# Design review: a minibinder against a cytosolic Bacillus protein

Target, a cytosolic protein from Bacillus: MTLGQKFKRFMSNHTETSDEHPVSELKSHYYKSTNAQVFQALEAMLSGHASYQVTSVSAERGEISANISMPKKAFLVATVISIRPFETAVDFNVTTETALPTDFGYSEKTVFSLYDELDKQLPRIDRS

Starting binder: MTEFEILEIYHKRRRALLRKYAQAAVQGGNGSPEVEAILKALKENDKQFPAQKEYFKEKEKEEQ

Structure prediction before any mutation:
Amino acid sequence: MTLGQKFKRFMSNHTETSDEHPVSELKSHYYKSTNAQVFQALEAMLSGHASYQVTSVSAERGEISANISMPKKAFLVATVISIRPFETAVDFNVTTETALPTDFGYSEKTVFSLYDELDKQLPRIDRS
Amino acid sequence: MTEFEILEIYHKRRRALLRKYAQAAVQGGNGSPEVEAILKALKENDKQFPAQKEYFKEKEKEEQ
Repeated sequence: MTLGQKFKRFMSNHTETSDEHPVSELKSHYYKSTNAQVFQALEAMLSGHASYQVTSVSAERGEISANISMPKKAFLVATVISIRPFETAVDFNVTTETALPTDFGYSEKTVFSLYDELDKQLPRIDRS
Repeated sequence: MTEFEILEIYHKRRRALLRKYAQAAVQGGNGSPEVEAILKALKENDKQFPAQKEYFKEKEKEEQ
């Protein structure tokens, strides 16, 4: 990752994950679990957070959206992606509500925290 | 086109729409016309690829 890419990453209010993400820690996490098992864990995690207010749930699409109220206002979209039987990924999209061109890494730290929590609850596999 | 390639296209479209969803919700609010258009596009994308989802559900049931 170049210095210009590191600067653009920090000078942002949005963090997303994907299989092809240039930052290793923001590549999608995979679990040896069914779609339903992962979605249930994800829904429970988001619904159980005092700072999150779930705004939409679609088990059919594998999507949950939530407002984040603290410490900074943001919007979260979490999604469950099945690529093979018992090989299910979770992706996050977090956008911070700010007038500044940066959220000082808030959306990124939020994604790291969510993945850390999921990894404790689900059998993570190190594959993409 | 293989099943894997079809599934890749589906997920790439889905990821792009979900990025726009999070950004649009912050810019215009969670009931804005842009957010509603994105949710409609997500439903349409699912309609274009329904067989892949049912295939994975069936395989998961067989393994349980």

All structures and outcomes were computed rather than measured, with each effect judged by comparing predicted interfaces.

## 1. R15K/K59L

R15K/K59L underperformed the starting design, the first reference, in silico. Binder R15 had formed salt bridges with target D19 and D91. Lysine kept D91 and hydrogen-bonded to the target's T17 backbone, but lost D19. Position 59 lay against target P85 either way, so the lost bridge was the likelier cause.

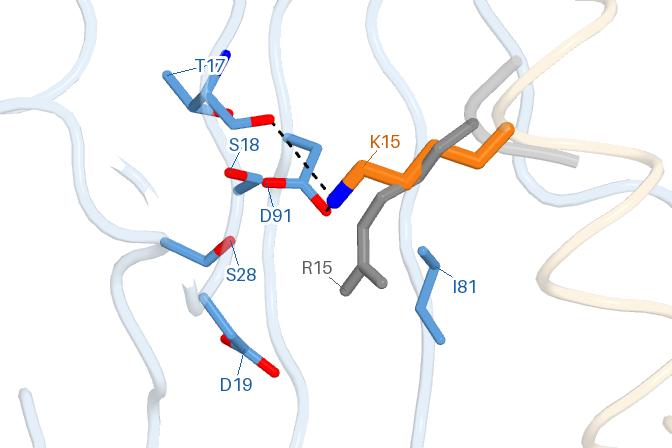
R15K, with the old side chain in gray, the new one in orange and target residues, including T17, D19 and D91, in blue. Here and below, any dashes link polar atoms that lie close in one sampled model; the description keeps to bonds found in a majority of the models.

## 2. Q23A/L39R

Computed binding went down with Q23A/L39R. Binder Q23 had rested against target H14, whereas alanine only grazed target T95, and the new R39 hardly reached target S56. Binder R14 also lost its salt bridge to target E63, and binder Y21 its packing against target S65.

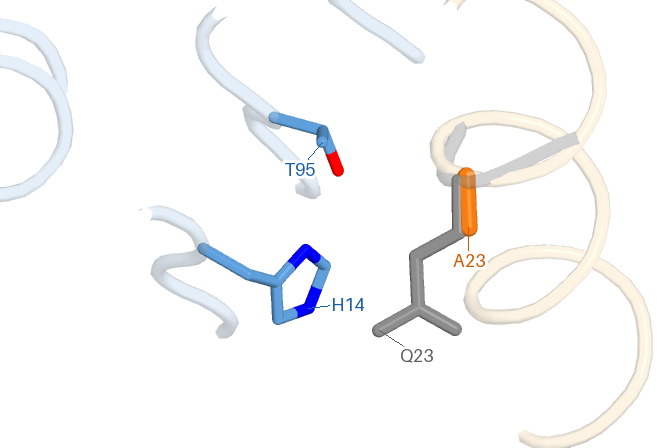
Q23A beside target H14 and T95.

## 3. R14G/L42M

R14G/L42M was predicted to impair binding severely, and the mutant could not be placed reliably. Binder R14 had paired with target E63 and hydrogen-bonded to target T79 and the backbone of R61, G62 and V80, while binder L42 was marginal. Glycine cannot supply that network and tends to weaken helices, making R14G the main suspect, though it was not tested alone.

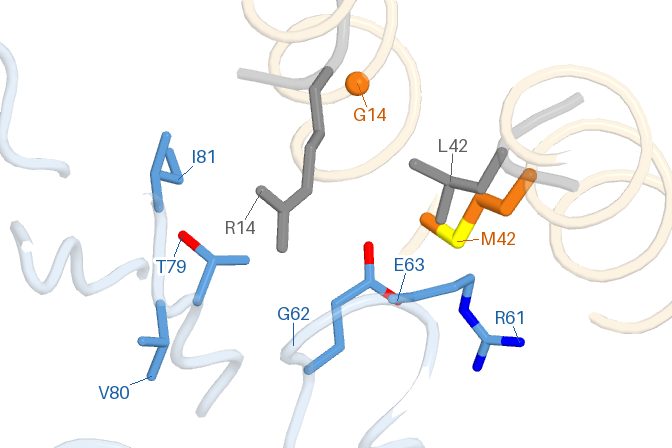
R14G/L42M with target R61, G62, E63, T79 and V80.

## 4. L42V/F56M/E60L

L42V/F56M/E60L fell far below the reference in silico, leaving no dependable binding mode. Binder F56 had covered target S82 through P85, and binder E60 had met target T34, P85 and the N35 backbone. Disturbing this patch may have mattered, but could not be separated from shortening L42.

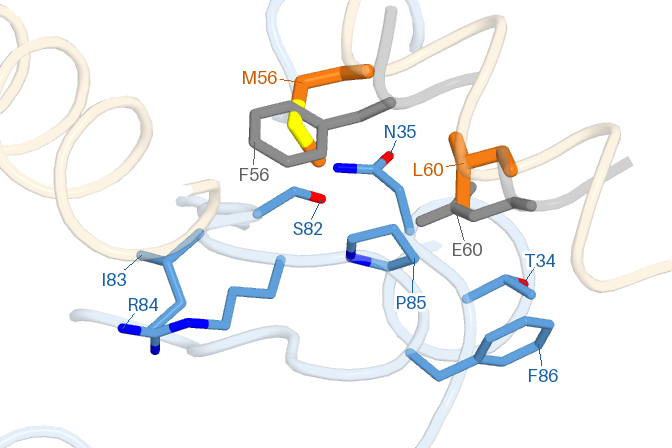
E60L and F56M near target T34, N35 and S82 through F86, with the mutant laid onto the earlier design's pose.

## 5. H11R

H11R was predicted to improve binding. Histidine had leaned on target I81 and hydrogen-bonded to the S82 backbone. Arginine kept the I81 contact, formed salt bridges with target D19 and D91, and hydrogen-bonded to target Y30. Its reach and positive charge apparently suited this acidic site, outweighing the loss of binder R15's bridge to D19 and binder R14's hydrogen bonds to target T79 and V80. This mutant became the reference.

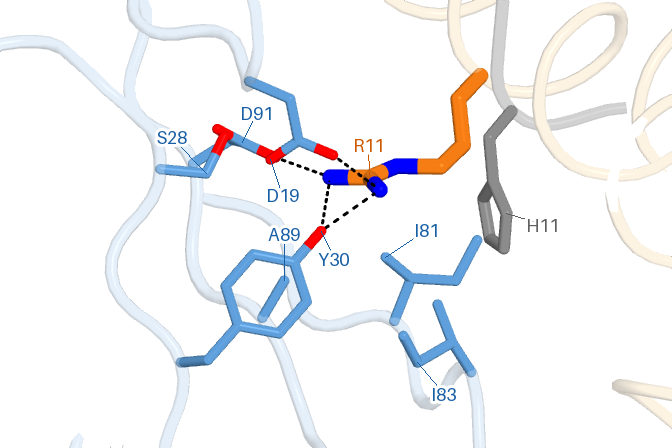
H11R among target D19, Y30, I81 and D91.

## 6. L42F

With L42F, computed binding dropped below the new reference. Leucine had skimmed target E63, and phenylalanine made only glancing contact with target R61 and E63. Binder R14 lost its packing against target T79, as did binder R19 against target H14 and E16, suggesting that the bulkier ring disturbed the seating of helix 1.

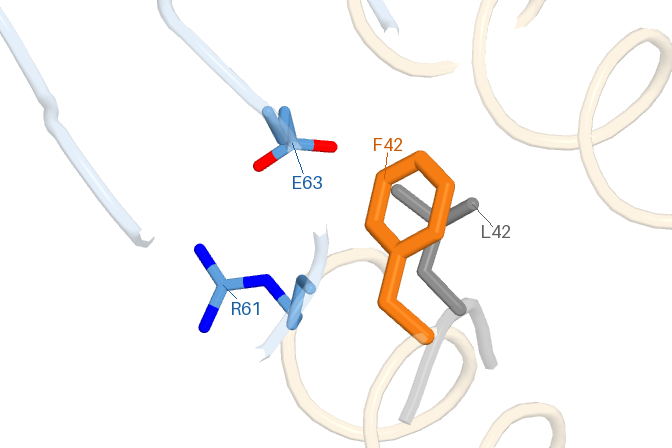
L42F next to target R61 and E63.

## 7. A25M/K43D

A25M/K43D left computed binding about the same and was not kept. Methionine sat against target F75, as alanine had. K43D removed a positive charge close to target R61, but also most of that contact. Any benefit may have been offset as binder L18 lost contact with target T79, and binder Y21 with target S65.

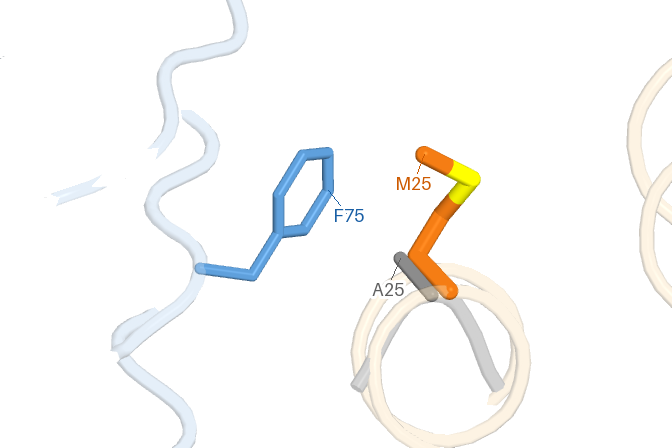
A25M beside target F75.

## 8. L39W/Y55H/E63D

L39W/Y55H/E63D underperformed by a wide margin in silico. Tryptophan merely brushed target S56, R61 and E63, and binder positions 55 and 63 had no consistent target contact before or after. Binder L18 and Y21 lost the same contacts as in the neutral mutant 7, so the contacts did not explain so large a drop.

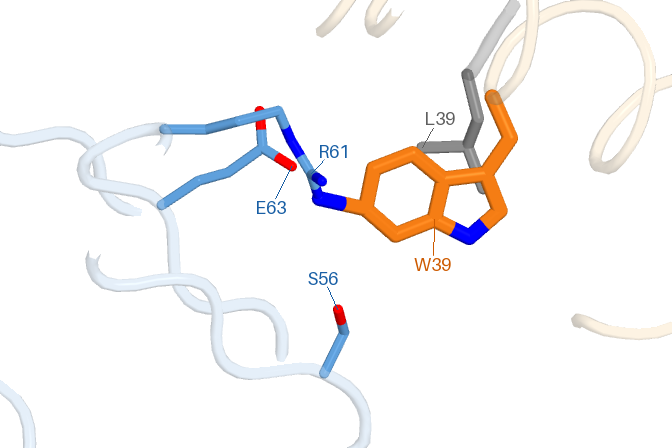
L39W near target S56, R61 and E63.

## 9. E8K/Y10L

E8K/Y10L was predicted to impair binding. E8K removed a negative charge near target D19 and E20, but lysine formed no salt bridge. Y10L gave up the ring's contact with target I81, which binder F49 now met, and binder R19 lost its packing against target E16. Lost packing plausibly outweighed any relief of repulsion.

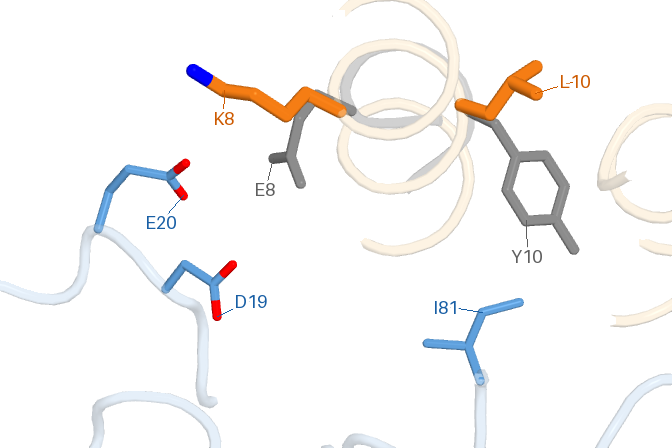
E8K/Y10L with target D19, E20 and I81.

## 10. E8M

E8M performed on a par with the reference in silico and was not adopted. Methionine removed the like charge near target D19 and E20 and settled against target I83, while binder R11 gained a hydrogen bond to target S28. The unchanged outcome suggested that the repulsion had cost little.

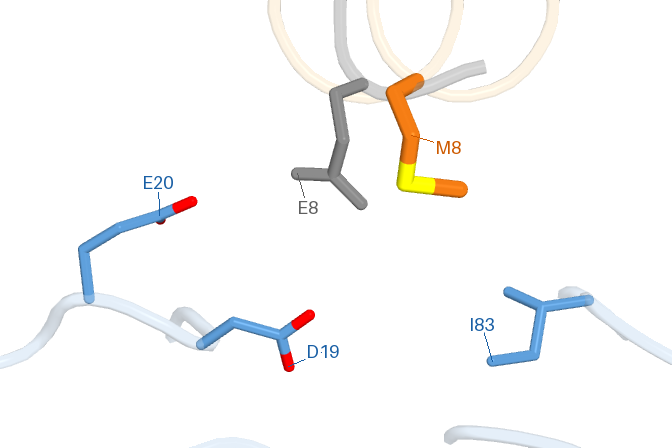
E8M near target D19, E20 and I83.

## 11. L7I

Computed binding held steady with L7I, so leucine stayed. It had contacted target I81 and I83, whereas isoleucine reached only I83, and binder R14 now sat close to the like-charged target R61. Either hydrophobic side chain seemed adequate here.

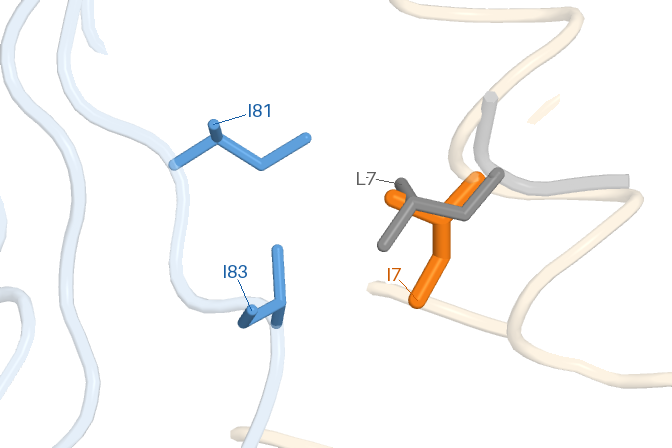
L7I beside target I81 and I83.

## 12. R11P/R14K/F56W

R11P/R14K/F56W roughly matched the reference in silico and was not carried forward. Proline, usually disruptive in a helix, gave up R11's polar network, and the binder shifted. K14 met target R61, I81 and the E60 backbone, while W56 covered target S82 through P85, which F56 had not steadily contacted in the reference. Binder R15 picked up target D19, S28 and Y30, perhaps standing in for R11.

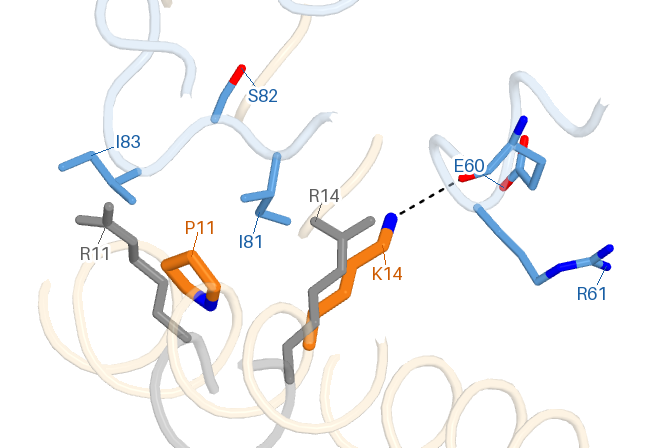
R14K and R11P near target E60, R61 and I81 through I83, with the old binder laid onto the new pose.

## 13. V26F/Y55S/E63D

Computed binding fell sharply with V26F/Y55S/E63D, and no trustworthy placement emerged. Binder V26 had fitted against target T95 and E97, where phenylalanine may have been too large. However, binder Y55 and E63, which lacked stable target contacts, had also changed in mutant 8, so an indirect effect from helix 2 remained possible.

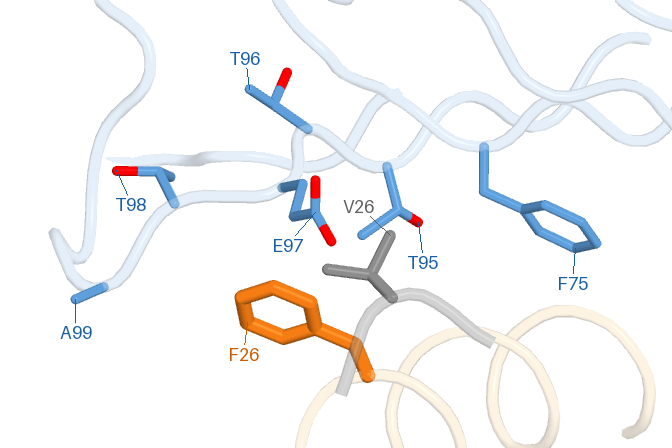
V26F among target F75, T95, T96 and E97.

## 14. A22G/A25M

A22G/A25M outperformed the reference in silico. Position 22 touched the target only lightly before and after, and position 25 stayed against target F75. Binder R15 gained a salt bridge with target E16, binder L18 traded target T79 for N93, and binder Y21 lost target S65. Since A25M had been neutral alongside K43D, glycine may have let the helix settle differently, alone or together with methionine. Both mutations joined H11R in the reference.

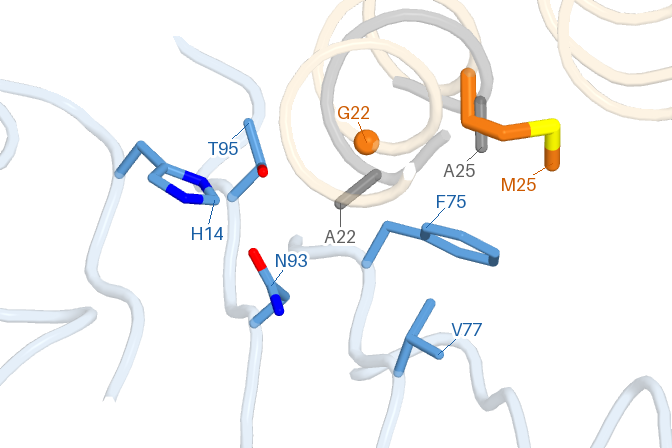
A22G/A25M with target F75, V77, N93 and T95.

## 15. E8K/R14Q/Y21F

E8K/R14Q/Y21F made little difference to predicted binding, and the reference stood. Glutamine kept R14's packing against target T79 but lost its bonds to target E63 and the R61 backbone. F21 covered target F75 and V77 as tyrosine had, and K8 scarcely reached target E20. New contacts from binder E60 and Q64 to target P85 and F86, respectively, may have compensated.

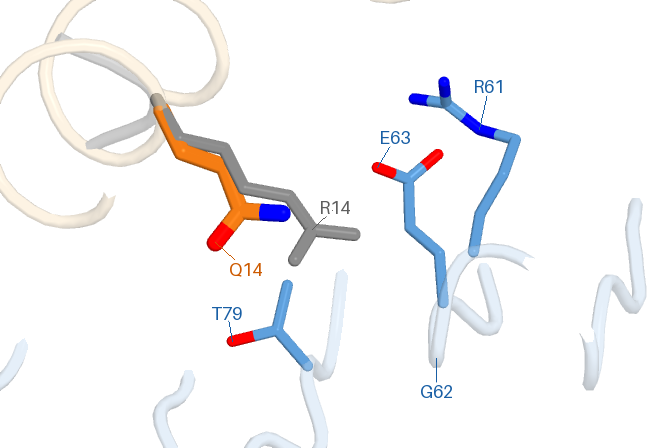
R14Q beside target R61, G62, E63 and T79.

## 16. L42F

On the updated reference, L42F again underperformed in silico. The ring made only faint contact with target R61 and E63, and binder R15 lost its salt bridge to target E16. As in mutant 6, the cost appeared to fall indirectly on helix 1.

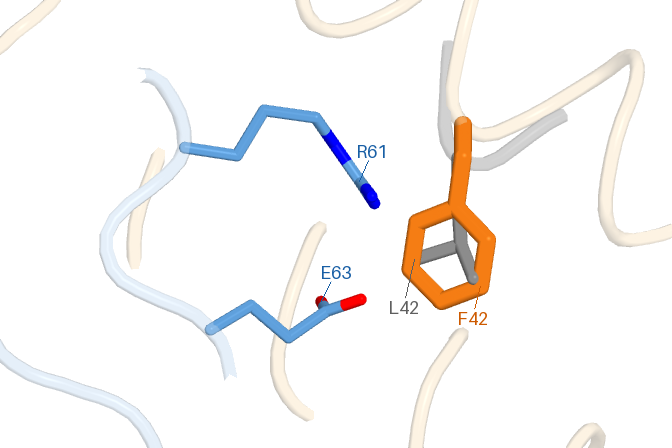
L42F near target R61 and E63.

## 17. L42F/K43D/P50A

Computed binding went up with L42F/K43D/P50A, which became the reference. F42 only grazed target R61, binder positions 43 and 50 had no lasting target contact before or after, and binder R15 again lost its bridge to target E16. Because L42F alone had underperformed, the gain required K43D, P50A or both. Replacing proline may have steadied helix 2, and aspartate may have suited the positive charge of target R61, but the contacts did not explain the result.

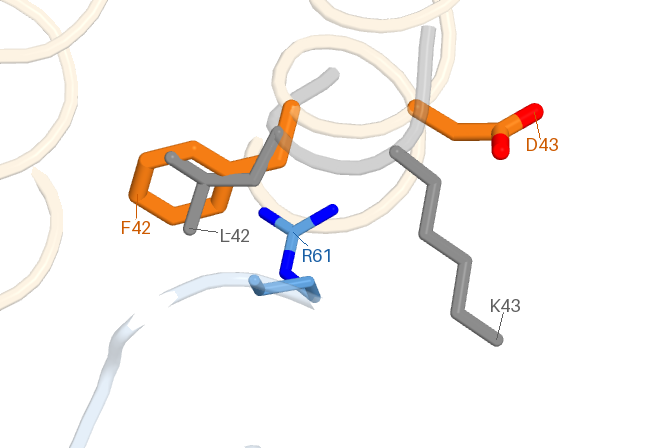
L42F and K43D with target R61.

## Final design

Mutant 17 was the best overall. It carried H11R/A22G/A25M/L42F/K43D/P50A and far outperformed the starting design in silico, with a confidently predicted interface.

Final binder: MTEFEILEIYRKRRRALLRKYGQAMVQGGNGSPEVEAILKAFDENDKQFAAQKEYFKEKEKEEQ

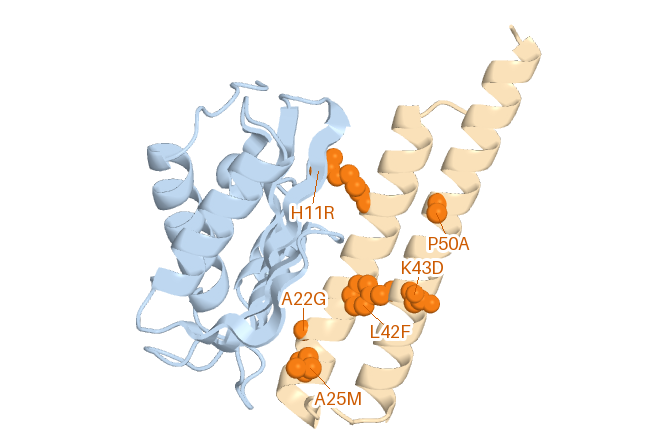
The final complex, with the target in pale blue, the binder in pale orange and side chains that differ from the start as orange spheres.

## What this target wants from a binder

The predictions favored an interface carried by helix 1. The clearest preference was arginine at binder position 11, reaching target D19, D91 and Y30. In the final design, binder R14, R15 and R19 paired with target E63, E20 and E16, respectively, while D46 on helix 2 paired with target R61.

The favored designs also covered the target's strands with hydrophobic side chains: binder L7 and Y10 at target I81, L7 also at I83, L18 at V77, Y21 and M25 at F75, and V26 at T95. Glycine at binder position 22 was favored together with M25, as were D43 and A50 together with F42. Isoleucine at 7 and methionine at 8 were tolerated, as were lysine or glutamine at 14 in combination.

The predictions argued against L42F on its own. They also disfavored combinations that shortened binder Y10, R15 or Q23, although individual blame remained uncertain. The largest predicted losses, and the combinations most worth avoiding, involved R14G, F56M with E60L, or a bulky aromatic at 26 or 39 alongside mutations of binder Y55 and E63.